# Point mutations in a minibinder against a Lactobacillus glycosyltransferase

The target is a glycosyltransferase family 2 protein from Lactobacillus.

Target sequence: MLNKVSIIVPVYKAENSIRKCIDSILTQTYREIELILVDDGSPDRSGQICDKYQSDTRVKVIHTLNKGVSHARNIGLDHATGDYITFCDSDDFYEPFFIENMVQTALRYNSDITICGYYLEEKHHFES

Starting minibinder sequence: MEKKLFFLLRLTPENRALKYTYEDLEEIVEEGDRLMDEEGIEPDEQIIVRFDGDGEITFSRVN

All structures and binding effects described here come from computational prediction, and none has been measured.

(1) For R10→Y, predicted binding to the target is lower than in the starting design, which serves as the parent. On the binder's first strand, R10 forms a salt bridge with target D112 and hydrogen bonds with target N110 and S111. Tyrosine keeps the backbone pairing with D112 and lies against target D83 and Y84, but gives up the other polar links. The ring seems a poor substitute for a flexible, positively charged donor.

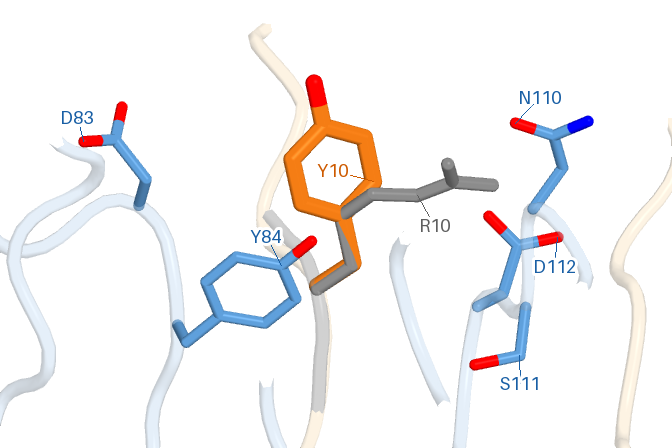
R10→Y, with the old side chain in gray, the new one in orange, and target D83, Y84, N110, S111 and D112 in blue. Only one of the repeated predictions is pictured each time, with dashes for its possible hydrogen bonds; the discussion ignores those that don't recur across predictions.

(2) The predicted effect of I48→E on binding is detrimental. I48, on the binder's second strand, rests against target Y109 and S111. Glutamate hydrogen-bonds to S111 but leaves Y109, and binder R10 loses its bond to the S111 backbone. The new polar link probably cannot repay the loss of nonpolar contact with the tyrosine ring.

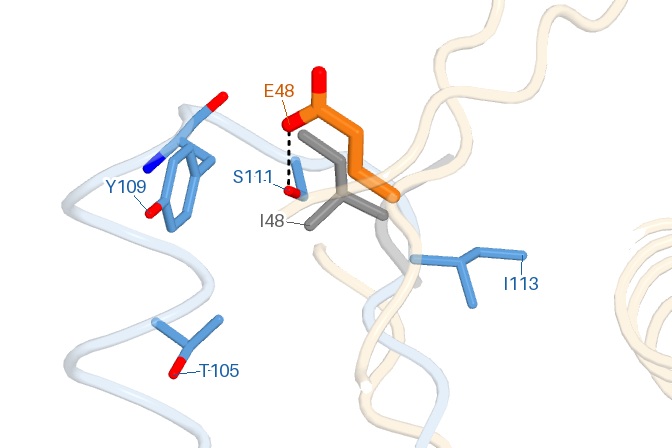
I48→E with target T105, Y109, S111 and I113.

(3) Under V62→F, the modelled affinity of the binder moves downward. Both side chains meet target Y109 from the binder's C-terminal loop, so the larger ring finds no new partner. Elsewhere, binder K3 loses contact with target Y119. These small changes do not clearly explain the decline.

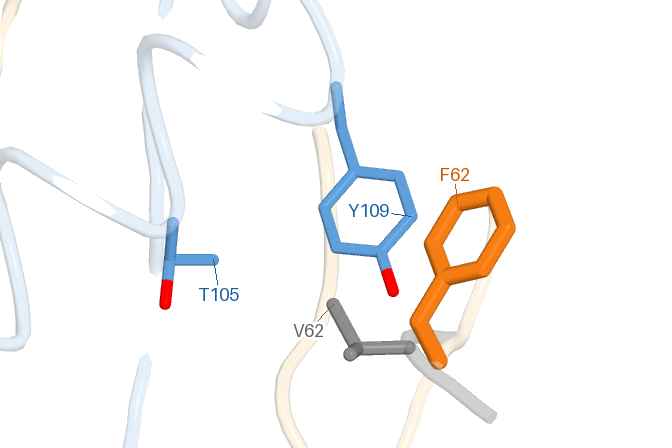
V62→F beside target T105 and Y109.

(4) F7→S is expected to weaken binding. From the binder's first strand, F7 reaches a hydrophobic patch made of target F87, I113 and I115. Serine retains the backbone hydrogen bond to target T86 but leaves this patch, which is the likely cost. New contacts from binder K4 to target Y118 and binder L9 to target I85 do not compensate.

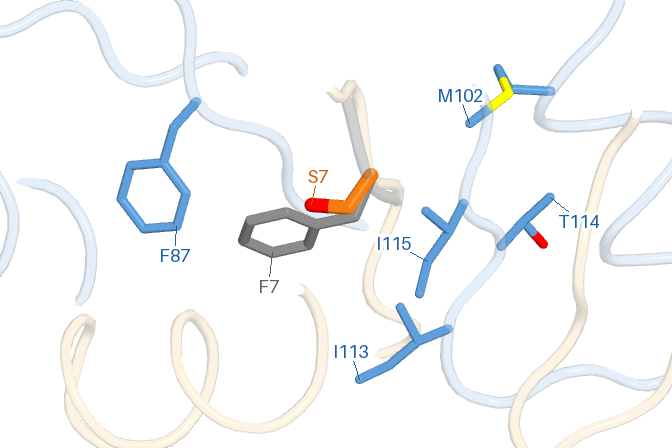
F7→S among target F87, M102, I113, T114 and I115.

(5) The computed effect of E2→F on binding, judged against the parent, is neutral. In the binder's N-terminal loop, E2 pairs with the backbone of target L120 and also leans against that residue. Phenylalanine keeps only the pairing. Binder I47 gains contact with target I115, while binder P43 loses its backbone bond to target G117. The mutation is not retained.

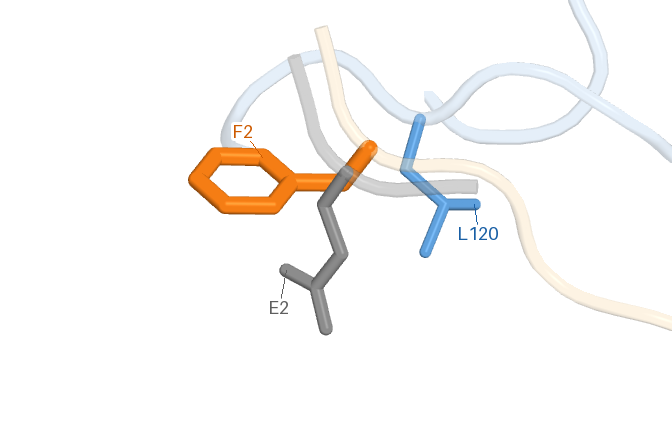
E2→F next to target L120.

(6) For E2→M, predicted binding is steady. Methionine gives up both the backbone bond and the packing with target L120, and only grazes target Y119. Taken with the phenylalanine mutant, this suggests that binder position 2 contributes little. The starting design remains the parent.

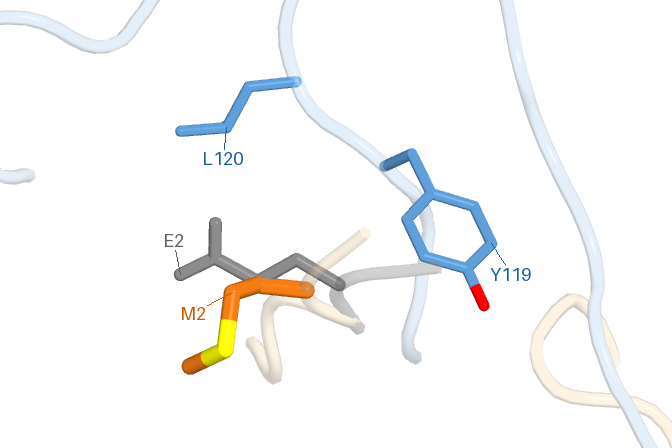
E2→M with target Y119 and L120.

(7) The predicted effect of L11→M on binding is favorable, and this mutant becomes the parent. In the loop after the binder's first strand, L11 pairs with the backbone of target D83 and touches target I85. Methionine keeps both interactions and also settles against D83, perhaps because an unbranched chain follows the surface more easily. Binder N15 gains a hydrogen bond to target D112 and binder I47 meets target I115, while binder R10 releases the backbones of target N110 and S111. The benefit may therefore be partly indirect.

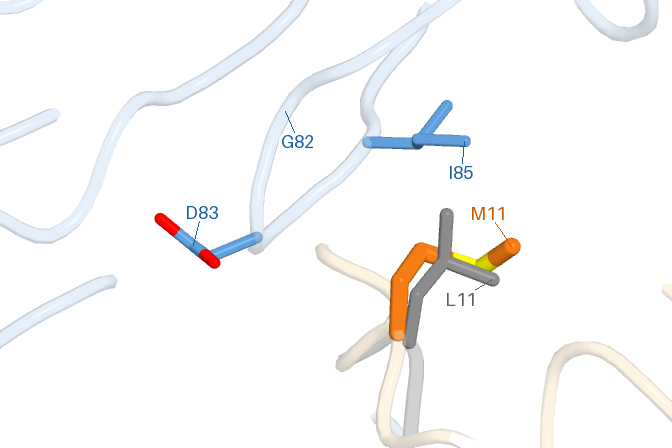
L11→M near target G82, D83 and I85.

(8) Under E23→D, the modelled affinity barely moves, and the parent is kept. E23, on the binder's second helix, hydrogen-bonds to target S70 and N74. The shorter aspartate loses these bonds and only brushes S70, while binder R50 gains contact with target S111. The bonds appear to add little, as is common where water can take their place.

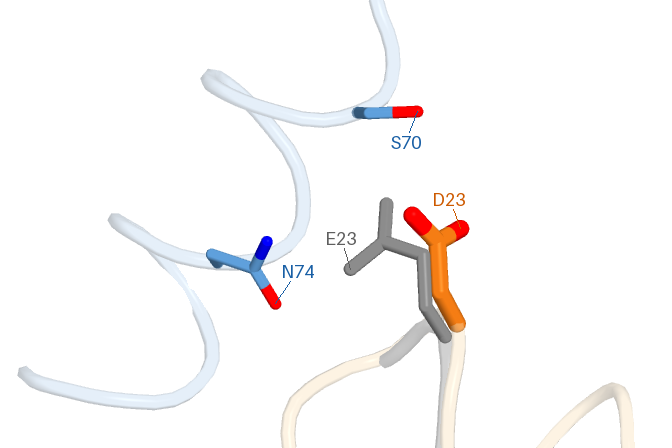
E23→D with target S70 and N74.

(9) Y22→L is expected to weaken binding greatly. Y22, also on the binder's second helix, lies against target R73 and F87 while its backbone hydrogen-bonds to target N74. Leucine still touches R73 and F87, but the N74 bond disappears, as do the links from binder E23 to N74 and binder V49 to target I115. The aromatic ring may help seat the whole helix in a way that leucine cannot.

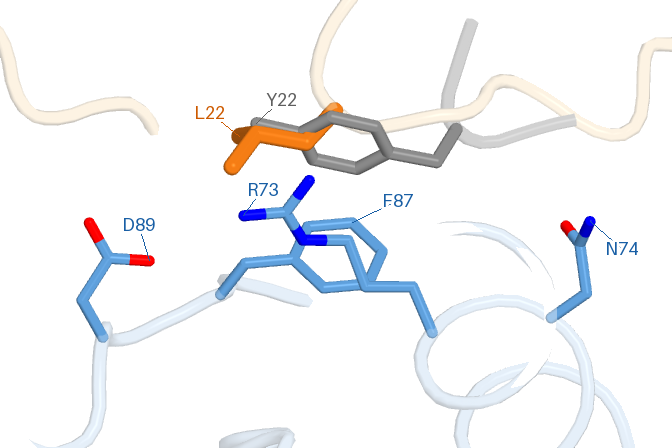
Y22→L among target R73, N74, F87 and D89.

(10) The computed effect of F6→Y on binding, judged against the parent, is an improvement. On the binder's first strand, F6 sits among target Y94, F98 and Y118 and pairs with the backbone of target C116. Tyrosine preserves all of this and adds packing and a hydrogen bond with target D92. Binder P43 also gains contact with target G117 and Y118. The hydroxyl probably helps by reaching an acceptor at the edge of the aromatic cluster. The parent now carries F6→Y/L11→M.

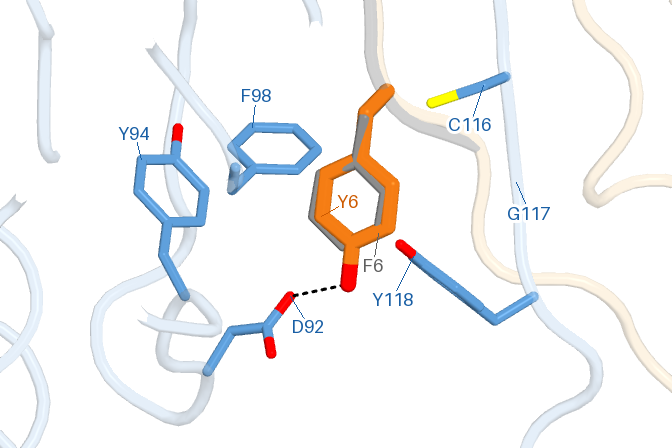
F6→Y with target D92, Y94, F98, C116, G117 and Y118.

(11) For Y20→L, predicted binding is steady, and the mutation is not carried forward. This binder loop residue makes only glancing contact with target L77, whether it is tyrosine or leucine. There is apparently little interaction to gain or lose in the exchange.

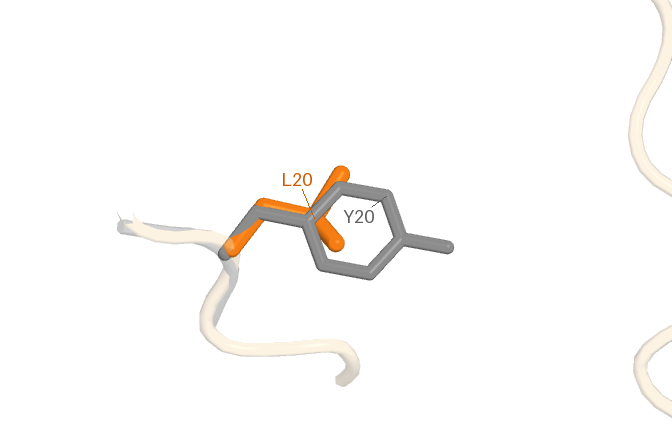
Y20→L, with no target residue near enough to be drawn.

(12) The predicted effect of F51→P on binding is strongly detrimental. On the binder's second strand, F51 contacts target D112 and I113, and its backbone hydrogen-bonds to D112. Proline makes no lasting target contact. Other contacts rearrange as well: binder F7 and I28 leave I113, binder V29 meets it, and binder P43 loses its bond to target G117. Proline lacks a backbone NH and fits strands poorly, which could explain both the local loss and the wider shift.

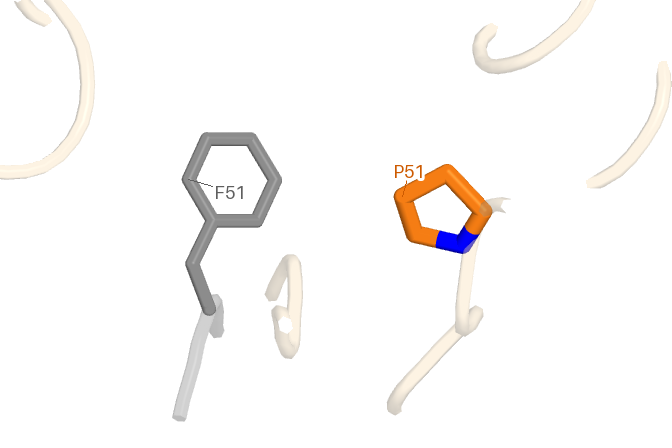
F51→P, with the old binder laid onto the new pose and no target residue near enough to be drawn.

(13) Under L25→R, the modelled affinity moves sharply downward. From the binder's second helix, L25 lightly touches target L77, F87 and I113, whereas arginine only skims L77. Binder R10 gains a salt bridge with target D112, but binder N15 loses its bond there and binder I47 leaves target I115. The direct contacts are too faint to explain so large a drop; placing a charge in hydrophobic surroundings is a plausible cause.

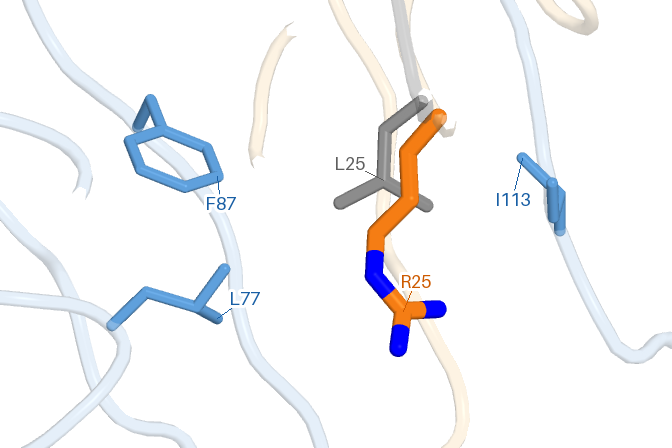
L25→R near target L77, F87 and I113.

(14) L8→W is expected to leave binding about as it is. On the binder's first strand, L8 nestles among target Y84, T86, M102 and V103 and pairs with the backbone of target T114. Tryptophan keeps these contacts and extends to target V5 and I99. The site seems to have room for the larger ring, but the added reach brings no clear benefit, and the parent keeps leucine.

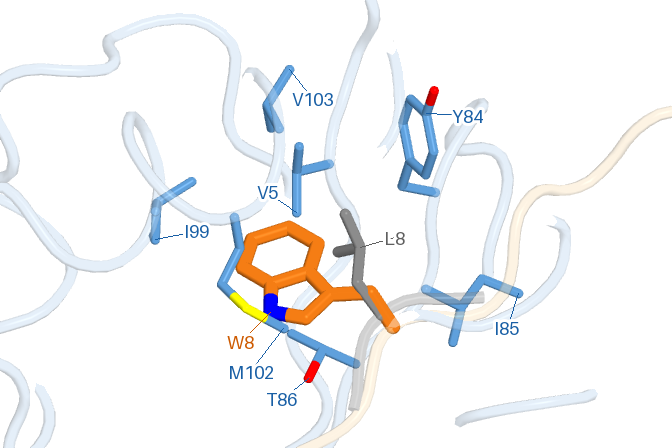
L8→W among target V5, Y84, I85, T86, I99, M102 and V103.

(15) The computed effect of T21→M on binding, judged against the parent, is a large reduction. T21, in the loop just before the binder's second helix, scarcely reaches target N74 and L77. Methionine makes fuller contact with N74, yet binder P43 loses packing with target G117 and Y118, and binder R50 loses its bond to the backbone of target N110. The local contacts do not account for the result. Threonine often caps the start of a helix, so a structural role is possible.

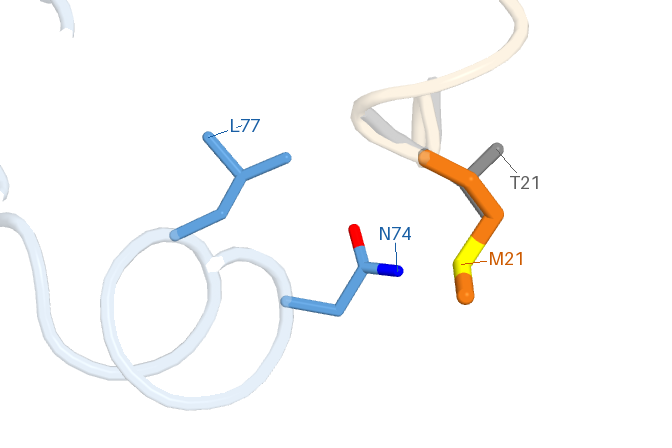
T21→M beside target N74 and L77.

(16) For F51→I, predicted binding is steady, and the parent is unchanged. Isoleucine, which suits strands, keeps the packing and backbone hydrogen bond with target D112 but no longer reaches target I113. Compared with the proline mutant, this suggests that a regular strand backbone and the D112 contact matter more at binder position 51 than an aromatic ring does.

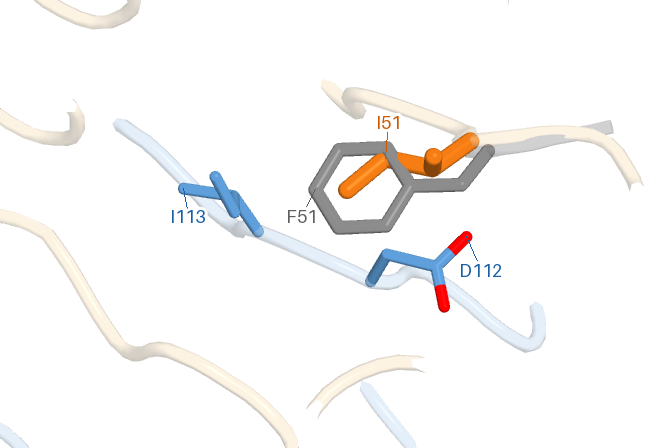
F51→I with target D112 and I113.

(17) The predicted effect of L8→Y on binding is detrimental. Like tryptophan, tyrosine reaches target V5 and I99 and keeps the backbone pairing with target T114. Unlike tryptophan, it loses target Y84 and V103. Binder Y6 gains a hydrogen bond to target K123, while binder P43 loses packing with target G117 and Y118. The lost contacts, together with a hydroxyl in a largely nonpolar site, are a likelier cause than size.

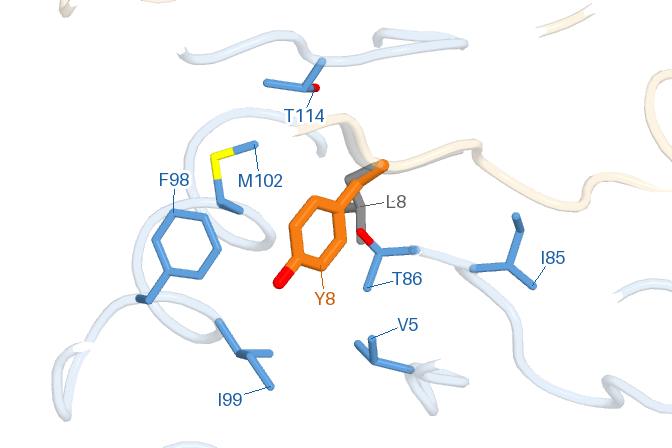
L8→Y among target V5, I85, T86, F98, I99, M102 and T114.

(18) Under D44→S, the modelled affinity moves upward, and the mutation is kept. In the loop before the binder's second strand, D44 has only marginal contact with target G117. Serine forms a backbone-to-backbone hydrogen bond with that glycine. Because the bond belongs to the main chain, the smaller, uncharged side chain probably acts by letting the loop settle into place.

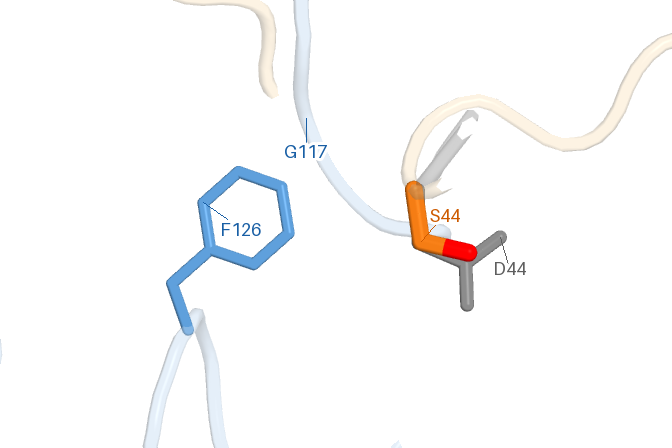
D44→S near target G117 and F126.

The best design overall carries F6→Y/L11→M/D44→S and is predicted to bind far better than the starting design, with a confidently modelled interface.

Final sequence: MEKKLYFLLRMTPENRALKYTYEDLEEIVEEGDRLMDEEGIEPSEQIIVRFDGDGEITFSRVN

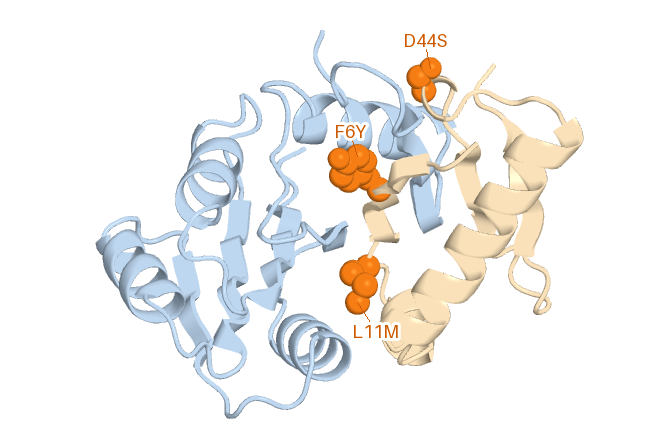
The whole final complex, with the target in pale blue, the binder in pale orange, and side chains that differ from the start as orange spheres.

The predictions favor a binder whose strands and adjoining loops pair with the target backbone at D83, I85 and much of the stretch from D112 to Y118. On the binder's first strand, they favor tyrosine at position 6 for the aromatic cluster and target D92, a large hydrophobic residue at 7 for target F87 and I113, leucine or tryptophan at 8, and arginine at 10 near target N110 and D112. In the binder's loops, flexible methionine is preferred at 11 and small, neutral serine at 44. The second strand does best with a nonpolar side chain at 48 against target Y109 and a strand-compatible residue at 51. In and beside the second helix, binder T21, Y22 and L25 are worth keeping, even though T21 and L25 hardly touch the target.

Binder positions 2, 20 and 23 tolerate the substitutions tried. The predictions disfavor charge at the nonpolar positions 25 and 48, serine at 7, tyrosine at 8 or 10, methionine at 21, leucine at 22, proline at 51 and phenylalanine at 62. The favored mutations are modest ones that preserve a residue's existing contacts and add a well-matched interaction nearby.